This is a set of designs against a TfoX/Sxy family protein from Enterobacteriaceae.

Target: MRVKDLPNLSLQYEIWLWEVGISDVHTLKAYGAKECWLRLRTIKKNCGVKALYALEGAIIGLHEAALPAETRRELYEWFTRQPSLVSE

Starting minibinder: NNDDEENGGGGRRFNRRFLLYALRRARRIAKALEEGTEEGRAMSDEDLDDLIEAVDFLIERMDAKKFPRIIRKLKKILRRLERVRARRAAAQ

A model of the two together, with the target as the first chain:
Amino acid sequence: MRVKDLPNLSLQYEIWLWEVGISDVHTLKAYGAKECWLRLRTIKKNCGVKALYALEGAIIGLHEAALPAETRRELYEWFTRQPSLVSE
Amino acid sequence: NNDDEENGGGGRRFNRRFLLYALRRARRIAKALEEGTEEGRAMSDEDLDDLIEAVDFLIERMDAKKFPRIIRKLKKILRRLERVRARRAAAQ
Repeated sequence: MRVKDLPNLSLQYEIWLWEVGISDVHTLKAYGAKECWLRLRTIKKNCGVKALYALEGAIIGLHEAALPAETRRELYEWFTRQPSLVSE
Repeated sequence: NNDDEENGGGGRRFNRRFLLYALRRARRIAKALEEGTEEGRAMSDEDLDDLIEAVDFLIERMDAKKFPRIIRKLKKILRRLERVRARRAAAQ
């Protein structure tokens, strides 16, 4: 499966992921949604929980809106525990 | 600043194939948005804002001396995306 064939990862995500060194499905899946999200937040101005859902959906093969409730809840709880980035 | 970072693991600043791919994809998206196709209208305002930011970011990271034609085309597409976004904002 190629990155372009994954759900949720439109061109904007491909550009950002490429910049942080995540340019293929193997690397994306090896990092997982949480680690990829942490890398994206360093370059995406508004990196909220929507991006985390998009990444998880891409990895497991589901559209963002179709994520199971349990998955969504776990990701949201993880997201709320992440410290804010220090202002530049 | 430090311009001698490792080329093997970091950003892919001079990947012509990716830039041409991104240009082709962005052109298709801009056309769909301008024509108002079902595919174009399915792109949310938030996703369009993200795309504008990403294309602008890509242009900023490119070496204009190496890719002047690709950069010029990407800038034209960026203006097209921004125009569509402004039109959507005015319609709300």

Every structure and every outcome here is computed by a model that scores predicted interfaces, not measured.

## Asp50 and Leu51

Q: The third helix carries Asp50 and Leu51 side by side. What happens with p.Asp50Ile and p.Leu51Val together?

A: The predicted effect is strongly negative, and the starting design stays the working design. Before the swaps, Asp50 touches the target's Gln12 and Trp16 and forms a salt bridge with its Lys44, while Leu51 packs against the target's Leu11 and Gln12. Afterwards the model finds no reliable placement for the binder. One likely factor is that isoleucine has no charge to offer the target's lysine.

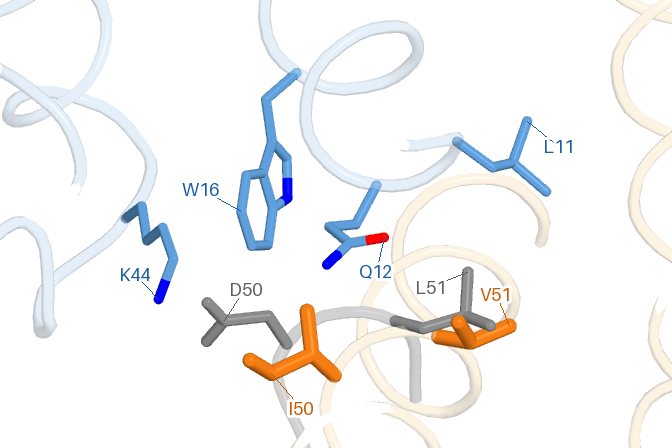
p.Asp50Ile and p.Leu51Val, with the old side chains in gray, the new ones in orange and the target's Leu11, Gln12, Trp16 and Lys44 in blue. Only one of the repeated predictions is pictured each time, with dashes for its possible hydrogen bonds; the description keeps to bonds found in a majority of the models.

## Arg25, Val55 and Arg61

Q: What if p.Arg25Asp reverses a charge on the first helix, while p.Val55Leu and p.Arg61Ile add greasy side chains on the third?

A: The predicted effect is positive, and all three swaps enter the working design. Arg25 pairs with the target's Glu14; Asp25 pairs with the target's Arg2 instead and also touches Lys4 and Leu11, though it now sits near Glu14 with a like charge. Leu55 gains packing on the target's Ile15, and Ile61 on Glu19. Tyr21 loses its contacts with Glu14, and Asp50 its salt bridge with Lys44. Asp25 probably suits the basic pair Arg2 and Lys4, but the three swaps can't be separated.

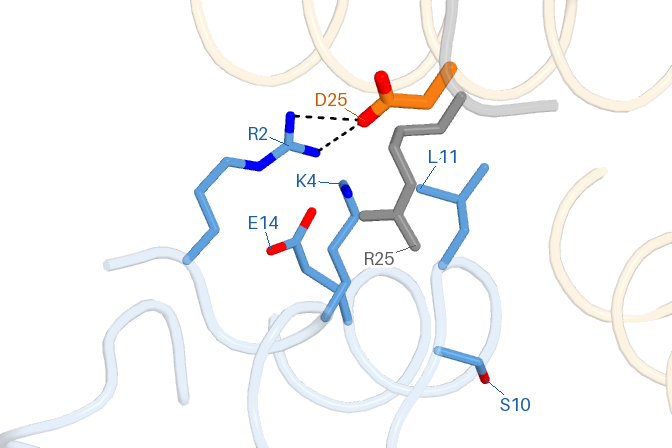
p.Arg25Asp beside the target's Arg2, Lys4, Ser10, Leu11 and Glu14.

## Ile61 and Ile77

Q: Does p.Ile61Arg, on the third helix, help by facing an acidic target residue, alongside p.Ile77Val on the fourth?

A: Negative is the predicted effect, so Ile61 and Ile77 stay. Yet the contacts look richer: Arg61 still packs on the target's Glu19 and adds a salt bridge to it, Phe14 reaches the target's Ile15, and Asp50 regains its salt bridge with Lys44. Residue 77 has no steady target contact either way. The contacts don't explain this result, a reminder that a new salt bridge is no guarantee of a better design.

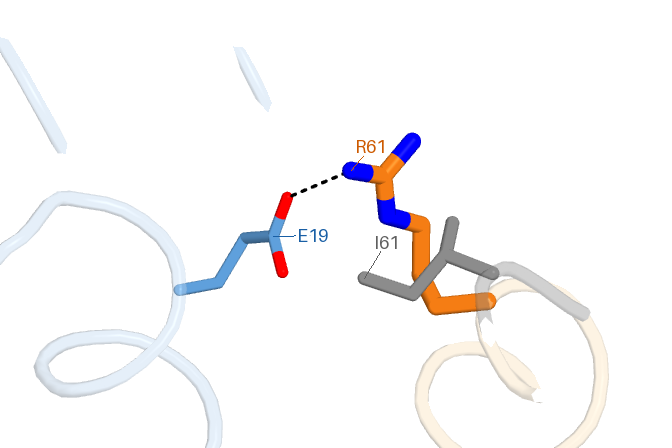
p.Ile61Arg beside the target's Glu19.

## Ala22, Asp25, Asp50 and Ile61

Q: Four swaps come together: p.Ala22Pro and p.Asp25Ser on the first helix, p.Asp50Glu and p.Ile61Trp on the third. How does the design fare?

A: The predicted effect is strongly negative; none is kept. The working design has Asp25 paired with the target's Arg2, Asp50 against Gln12 and Trp16, and Ile61 against Glu19, with Ala22 only grazing Leu11. The new model offers no trustworthy pose in which to look for these contacts. Proline tends to disrupt a helix, so p.Ala22Pro is a plausible contributor, but nothing here isolates it.

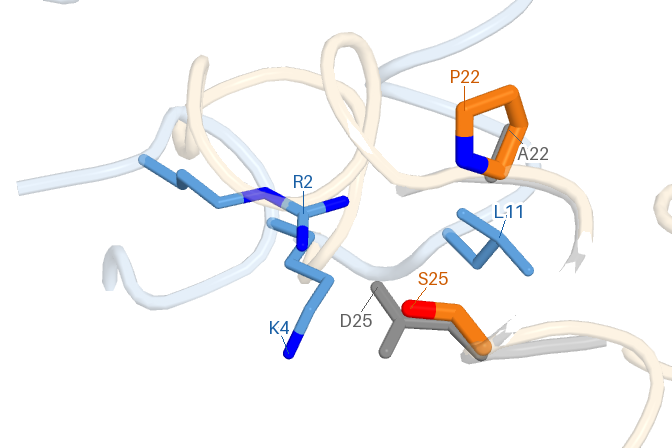
p.Asp25Ser and p.Ala22Pro laid onto the earlier design's pose, with the target's Arg2, Lys4 and Leu11.

## Phe57 and Leu58

Q: Mid-way along the third helix, what do p.Phe57Leu and p.Leu58Met do as a pair?

A: This time the predicted effect is positive, and both swaps join the working design. Leu57 keeps the contacts of Phe57 with the target's Glu19 and Ile43. Met58 keeps the packing on Ile15, adds Trp18, and its backbone hydrogen-bonds to Glu19. The salt bridge from Glu46 to the target's Lys50 disappears. Methionine's long, flexible, nonpolar side chain may help it reach Trp18, though the gain belongs to the pair.

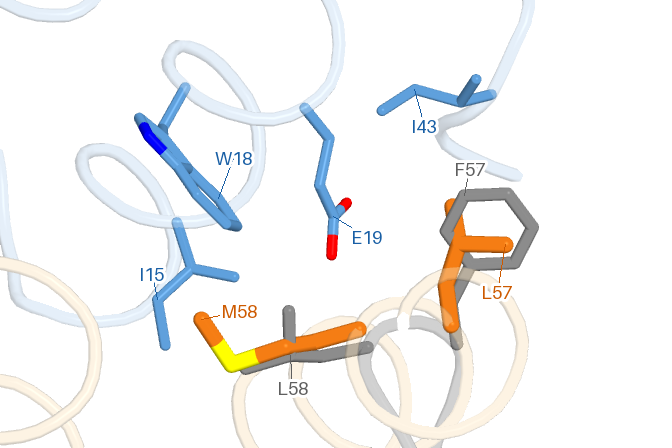
p.Leu58Met and p.Phe57Leu beside the target's Ile15, Trp18, Glu19 and Ile43.

## Arg12, Leu19, Ile29 and Leu57

Q: How does the interface respond to p.Arg12Lys, p.Leu19Met and p.Ile29Tyr on the first helix, plus p.Leu57Val on the third?

A: The predicted effect is strongly negative, and the working design is unchanged. Tyr29 still packs on the target's Leu11, as Ile29 does, and Ala22 even gains contact with Ile15. But Val57 keeps only Glu19 and loses Ile43. Valine is smaller than leucine, which may explain that lost contact. Residues 12 and 19 have little or no contact before or after, so the full drop isn't accounted for.

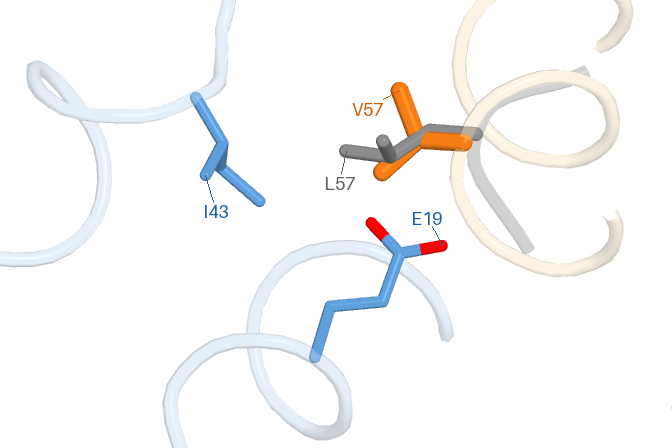
p.Leu57Val beside the target's Glu19 and Ile43.

## Asp25, Leu51, Leu55 and Met58

Q: What follows from p.Asp25Gln on the first helix with p.Leu51Ala, p.Leu55Ile and p.Met58Arg on the third?

A: A strongly negative predicted effect, so all four are dropped. In the working design, Asp25 forms a salt bridge with the target's Arg2, Leu51 covers Leu11 and Gln12, Leu55 sits on Ile15, and Met58 packs on Ile15 and Trp18. With the swaps, the model can't place the binder with confidence. Glutamine is neutral and can't replace the ionic pairing with Arg2, a likely loss among several.

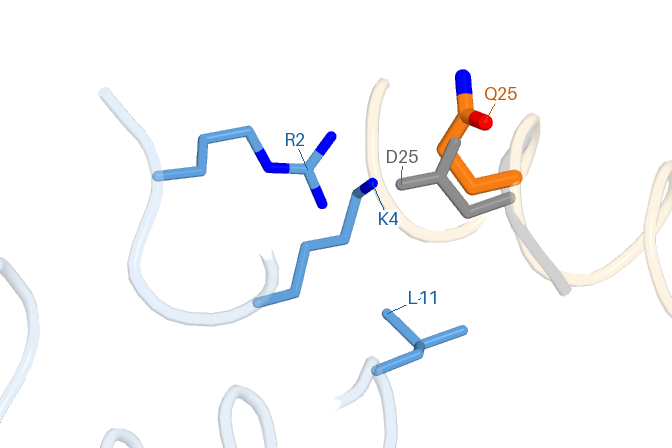
p.Asp25Gln laid onto the earlier design's pose, with the target's Arg2, Lys4 and Leu11.

## Ala26, Ile29, Glu53 and Met58

Q: Can the interface take larger rings through p.Ala26Trp, p.Ile29Phe and p.Glu53Tyr, with p.Met58Asn added?

A: The model predicts a strongly negative effect, and the working design stands. There, Ala26 hardly meets the target's Leu11, Ile29 packs on that same leucine, and Glu53 lies against Trp16 and Lys45 while its side chain hydrogen-bonds to the backbone of Lys45. Met58 covers Ile15 and Trp18. The new design has no dependable pose. Asparagine is polar where methionine met nonpolar surface, which probably hurts, but the blame can't be divided.

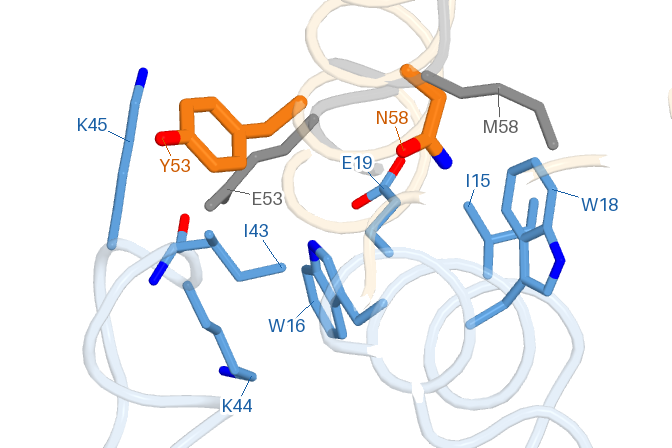
p.Met58Asn and p.Glu53Tyr laid onto the earlier design's pose, with the target's Ile15, Trp16, Trp18, Glu19, Ile43, Lys44 and Lys45.

## Leu51 and Ala54

Q: Both residues lie on the third helix. What do p.Leu51Gln and p.Ala54Ile do together?

A: Their predicted effect is strongly negative, and neither is carried forward. Leu51 packs on the target's Leu11 and Gln12; Ala54 is a small residue close against Gln12, Ile15 and Trp16. After the swaps, the predicted placement is too uncertain to read. Isoleucine is much bulkier than alanine and may not fit in so close a spot, though polar Gln51 could equally be at fault.

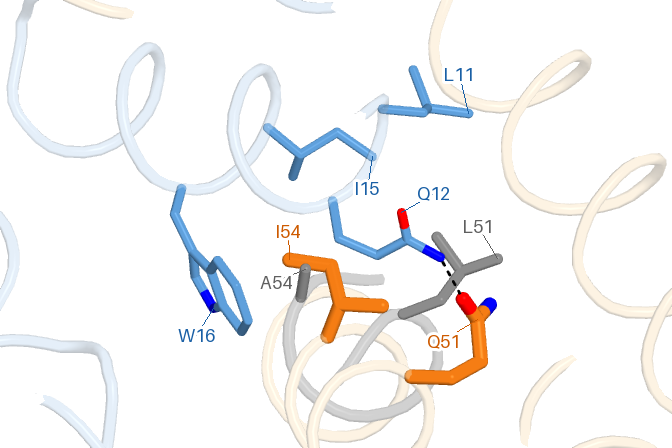
p.Ala54Ile and p.Leu51Gln beside the target's Leu11, Gln12, Ile15 and Trp16.

## Phe14, Asp50 and Leu51

Q: How much changes with p.Phe14His on the first helix and the near-size matches p.Asp50Asn and p.Leu51Met on the third?

A: A great deal: the predicted effect is strongly negative, and the swaps are discarded. Still, Asn50 touches the target's Gln12 and Trp16 just as Asp50 does, and Met51 keeps Leu11 and Gln12. Residue 14 has no steady contact in either design. The one visible loss is Leu55's packing on Ile15. Asparagine lacks aspartate's negative charge, which may matter near the target's lysines, but the contacts leave most of the drop unexplained.

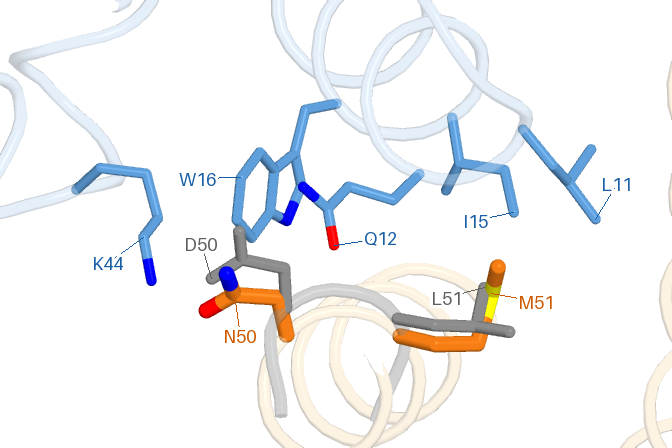
p.Asp50Asn and p.Leu51Met beside the target's Leu11, Gln12, Ile15, Trp16 and Lys44.

## Leu55 and Leu57

Q: What if two third-helix leucines turn polar, through p.Leu55Glu and p.Leu57Asn?

A: The predicted effect is strongly negative; both leucines remain. Glu55 still packs on the target's Ile15. Asn57 gives up leucine's packing on Glu19 and Ile43, and its side chain hydrogen-bonds to the backbone of Ile43 instead. That one polar contact probably doesn't repay the lost nonpolar packing, although the charge at Glu55, set against isoleucine, may also cost something.

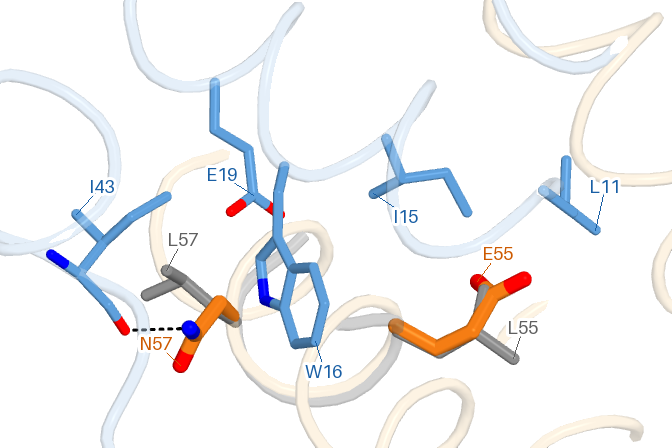
p.Leu57Asn and p.Leu55Glu beside the target's Leu11, Ile15, Trp16, Glu19 and Ile43.

## Arg12, Leu19, Met43 and Ala54

Q: Next come p.Arg12Glu and p.Leu19Tyr on the first helix, p.Met43Ala in a loop and p.Ala54Ile on the third helix. Where does this lead?

A: To a strongly negative predicted effect, with no change to the working design. Only Ala54 has substantial contacts beforehand, against the target's Gln12, Ile15 and Trp16. Arg12 and Met43 merely graze Glu19 and Gln12, and Leu19 has no steady contact. No reliable pose emerges afterwards. The added bulk of Ile54 is a reasonable suspect, but it is not isolated.

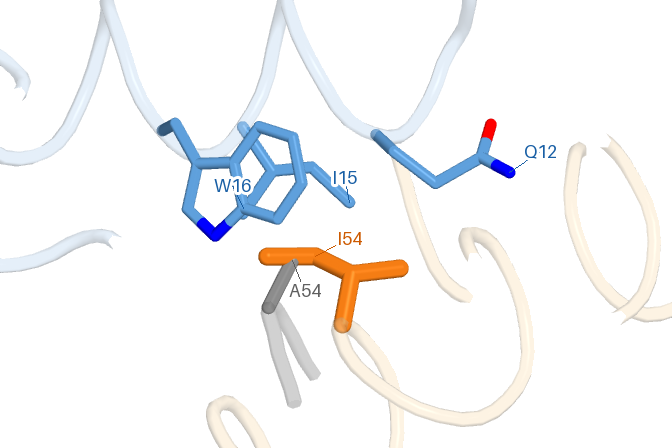
p.Ala54Ile beside the target's Gln12, Ile15 and Trp16.

## Phe18, Leu55 and Ile61

Q: How does the design respond to p.Phe18Leu on the first helix, with p.Leu55Tyr and p.Ile61His on the third?

A: Strongly negative is the predicted effect, and all three swaps are left behind. Phe18 packs against the target's Glu14, Ile15 and Trp18; Leu55 against Ile15; Ile61 against Glu19. The model can't settle on a pose that preserves them. Leucine lacks phenylalanine's aromatic ring, a possible loss beside Trp18, but the other two swaps may share the cost.

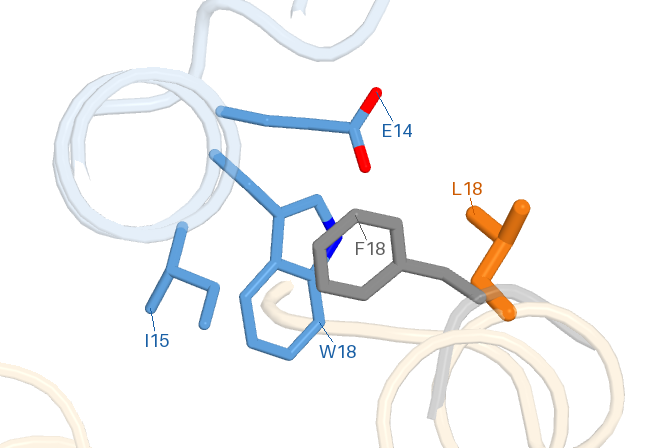
p.Phe18Leu laid onto the earlier design's pose, with the target's Glu14, Ile15 and Trp18.

## Asn2, Asn15, Tyr21 and Ile61

Q: What comes of p.Asn2Asp in the opening loop, p.Asn15Ile and p.Tyr21Leu on the first helix, and another try at p.Ile61Arg?

A: The predicted effect is positive, and all four become part of the working design. Ile15 now packs on the target's Trp18, which Asn15 only brushes. Arg61 trades packing on Glu19 for a salt bridge with it, and Glu46 regains one with Lys50. There are losses: Leu21 mostly leaves Arg2, Leu57 leaves Glu19, and Met58 gives up Trp18 and its backbone hydrogen bond to Glu19. Nonpolar Ile15 against tryptophan is a sensible match, but the credit is shared.

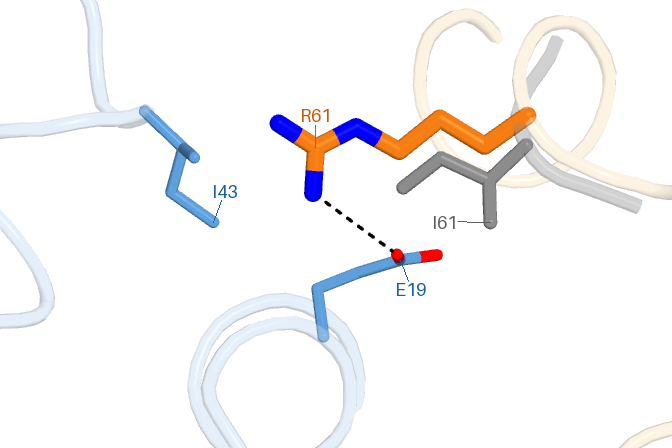
p.Ile61Arg beside the target's Glu19 and Ile43.

## Asn1, Asp47 and Glu53

Q: Do p.Asn1Leu at the start of the chain and p.Asp47Gln and p.Glu53Asp on the third helix shift the balance?

A: Hardly: the predicted effect is neutral, and the working design keeps its original residues. Gln47 loses the backbone hydrogen bond that Asp47 makes to the target's Gln12. Asp53 lets go of Trp16 and the backbone of Lys45, but forms a salt bridge with Lys45. Arg61 also packs on Glu19 again. Since aspartate keeps glutamate's negative charge, position 53 may tolerate either acid.

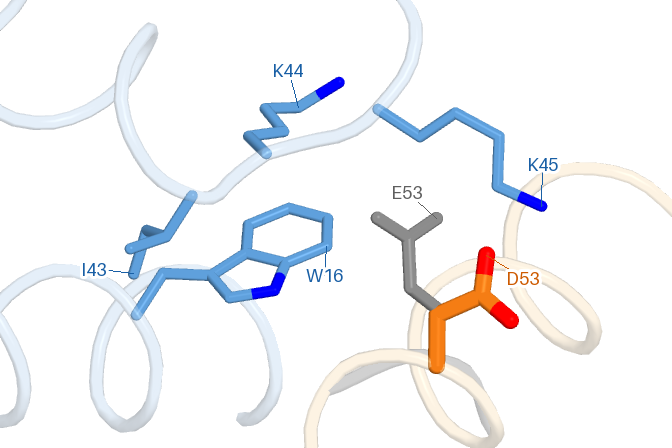
p.Glu53Asp beside the target's Trp16, Ile43, Lys44 and Lys45.

## Phe18, Leu51, Leu57 and Met58

Q: What does the model make of p.Phe18Tyr on the first helix, together with p.Leu51Lys, p.Leu57Val and p.Met58Arg on the third?

A: It predicts a strongly negative effect, so none is adopted. Phe18 packs on the target's Glu14, Ile15 and Trp18, Leu51 on Leu11 and Gln12, Leu57 on Ile43 and Met58 on Ile15. The altered binder has no convincing placement. Two positive charges now replace nonpolar side chains that met leucine and isoleucine, a probable penalty.

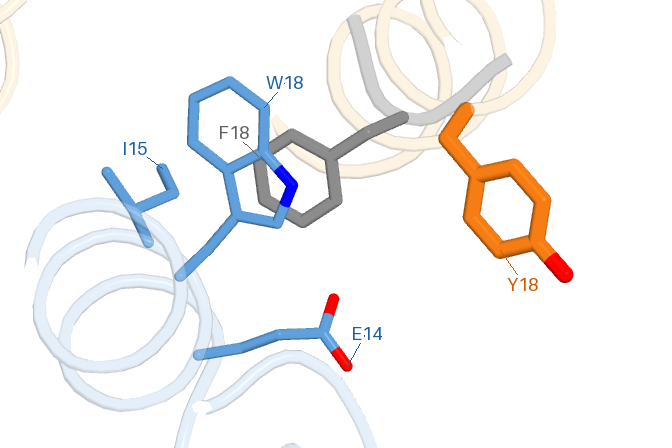
p.Phe18Tyr laid onto the earlier design's pose, with the target's Glu14, Ile15 and Trp18.

## Leu21 and Leu51

Q: Can aromatic rings replace two leucines, with p.Leu21Phe on the first helix and p.Leu51Phe on the third?

A: The predicted effect is strongly negative, and both leucines stay. Phe21 does pack on the target's Arg2, Phe51 keeps Leu11 and Gln12, and Arg61 adds packing on Glu19. Meanwhile Asp50 loses Gln12 and Trp16, and Leu55 loses Ile15. Phenylalanine is larger than leucine, so Phe51 may push its neighbors out of place, though Phe21 can't be excluded.

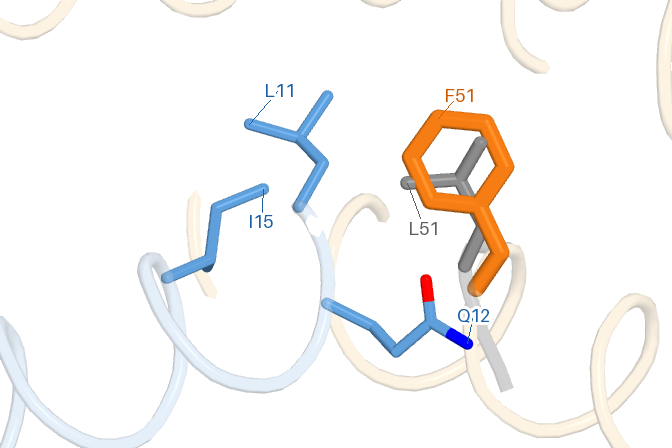
p.Leu51Phe beside the target's Leu11, Gln12 and Ile15.

## Phe18, Ile29, Leu51 and Ala54

Q: What happens when p.Phe18Thr, p.Ile29Asp, p.Leu51Gln and p.Ala54Ser bring polar groups to both helices?

A: The predicted effect is strongly negative, and the working design holds. Its Phe18 packs on the target's Glu14, Ile15 and Trp18; Ile29 on Leu11; Leu51 on Leu11 and Gln12; Ala54 on Gln12, Ile15 and Trp16. After the swaps, no pose is dependable. Replacing four nonpolar residues with polar ones probably weakens the greasy center of the interface.

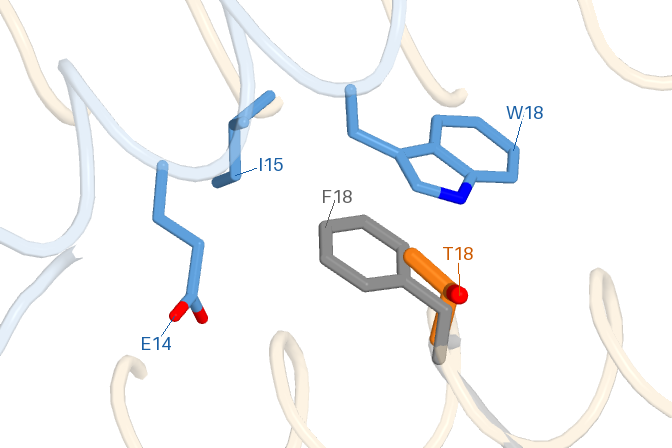
p.Phe18Thr laid onto the earlier design's pose, with the target's Glu14, Ile15 and Trp18.

## Arg24, Glu53, Ala54 and Met58

Q: How do p.Arg24His on the first helix and p.Glu53Tyr, p.Ala54Val and p.Met58Arg on the third perform together?

A: Poorly: the predicted effect is strongly negative, and nothing is carried forward. Arg24 sits near the target's Arg2 with a like charge, so easing that repulsion could have helped. But Glu53 holds Trp16 and Lys45, Ala54 meets Gln12, Ile15 and Trp16, and Met58 covers Ile15. The model loses a credible pose. Charged Arg58 against isoleucine is one likely problem.

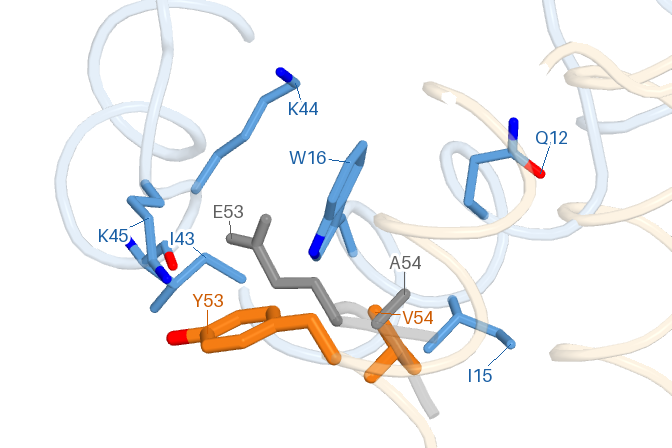
p.Glu53Tyr and p.Ala54Val laid onto the earlier design's pose, with the target's Gln12, Ile15, Trp16, Ile43, Lys44 and Lys45.

## The final design

The best design overall is the one that gained Asp2, Ile15, Leu21 and Arg61. Compared with the start, its predicted effect is strongly positive.

Final design: NDDDEENGGGGRRFIRRFLLLALRDARRIAKALEEGTEEGRAMSDEDLDDLIEALDLMIERMDAKKFPRIIRKLKKILRRLERVRARRAAAQ

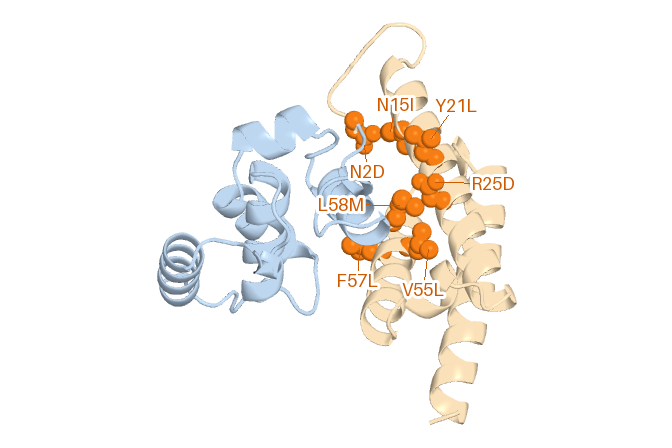
The whole final complex, with the target in pale blue, the binder in pale orange and the side chains that differ from the start as orange spheres.

## What this target wants from a binder

The predictions favor a nonpolar center built from two helices. Phe18 covers the target's Ile15 and Trp18, Ile29 and Leu51 meet Leu11, and Leu55, Leu57 and Met58 cover Ile15 and Ile43. Every replacement tried at 18, 29 and 51 comes with a strongly negative effect, even when contacts survive, but always in company. At 58, avoid arginine and asparagine; at 57, leucine fares better than valine or asparagine. Keep Ala54 small: isoleucine, valine and even serine all appear in failing sets.

Around that center, charge matters. Asp25 suits the target's Arg2, and serine or glutamine there coincides with failure. Asp50 is best left alone, while an acid at 53 suits Lys45 and tyrosine does not appear to. Position 61 stays open: arginine facing Glu19 accompanies both a loss and a gain. Most swaps came in groups, so these are preferences to test one at a time.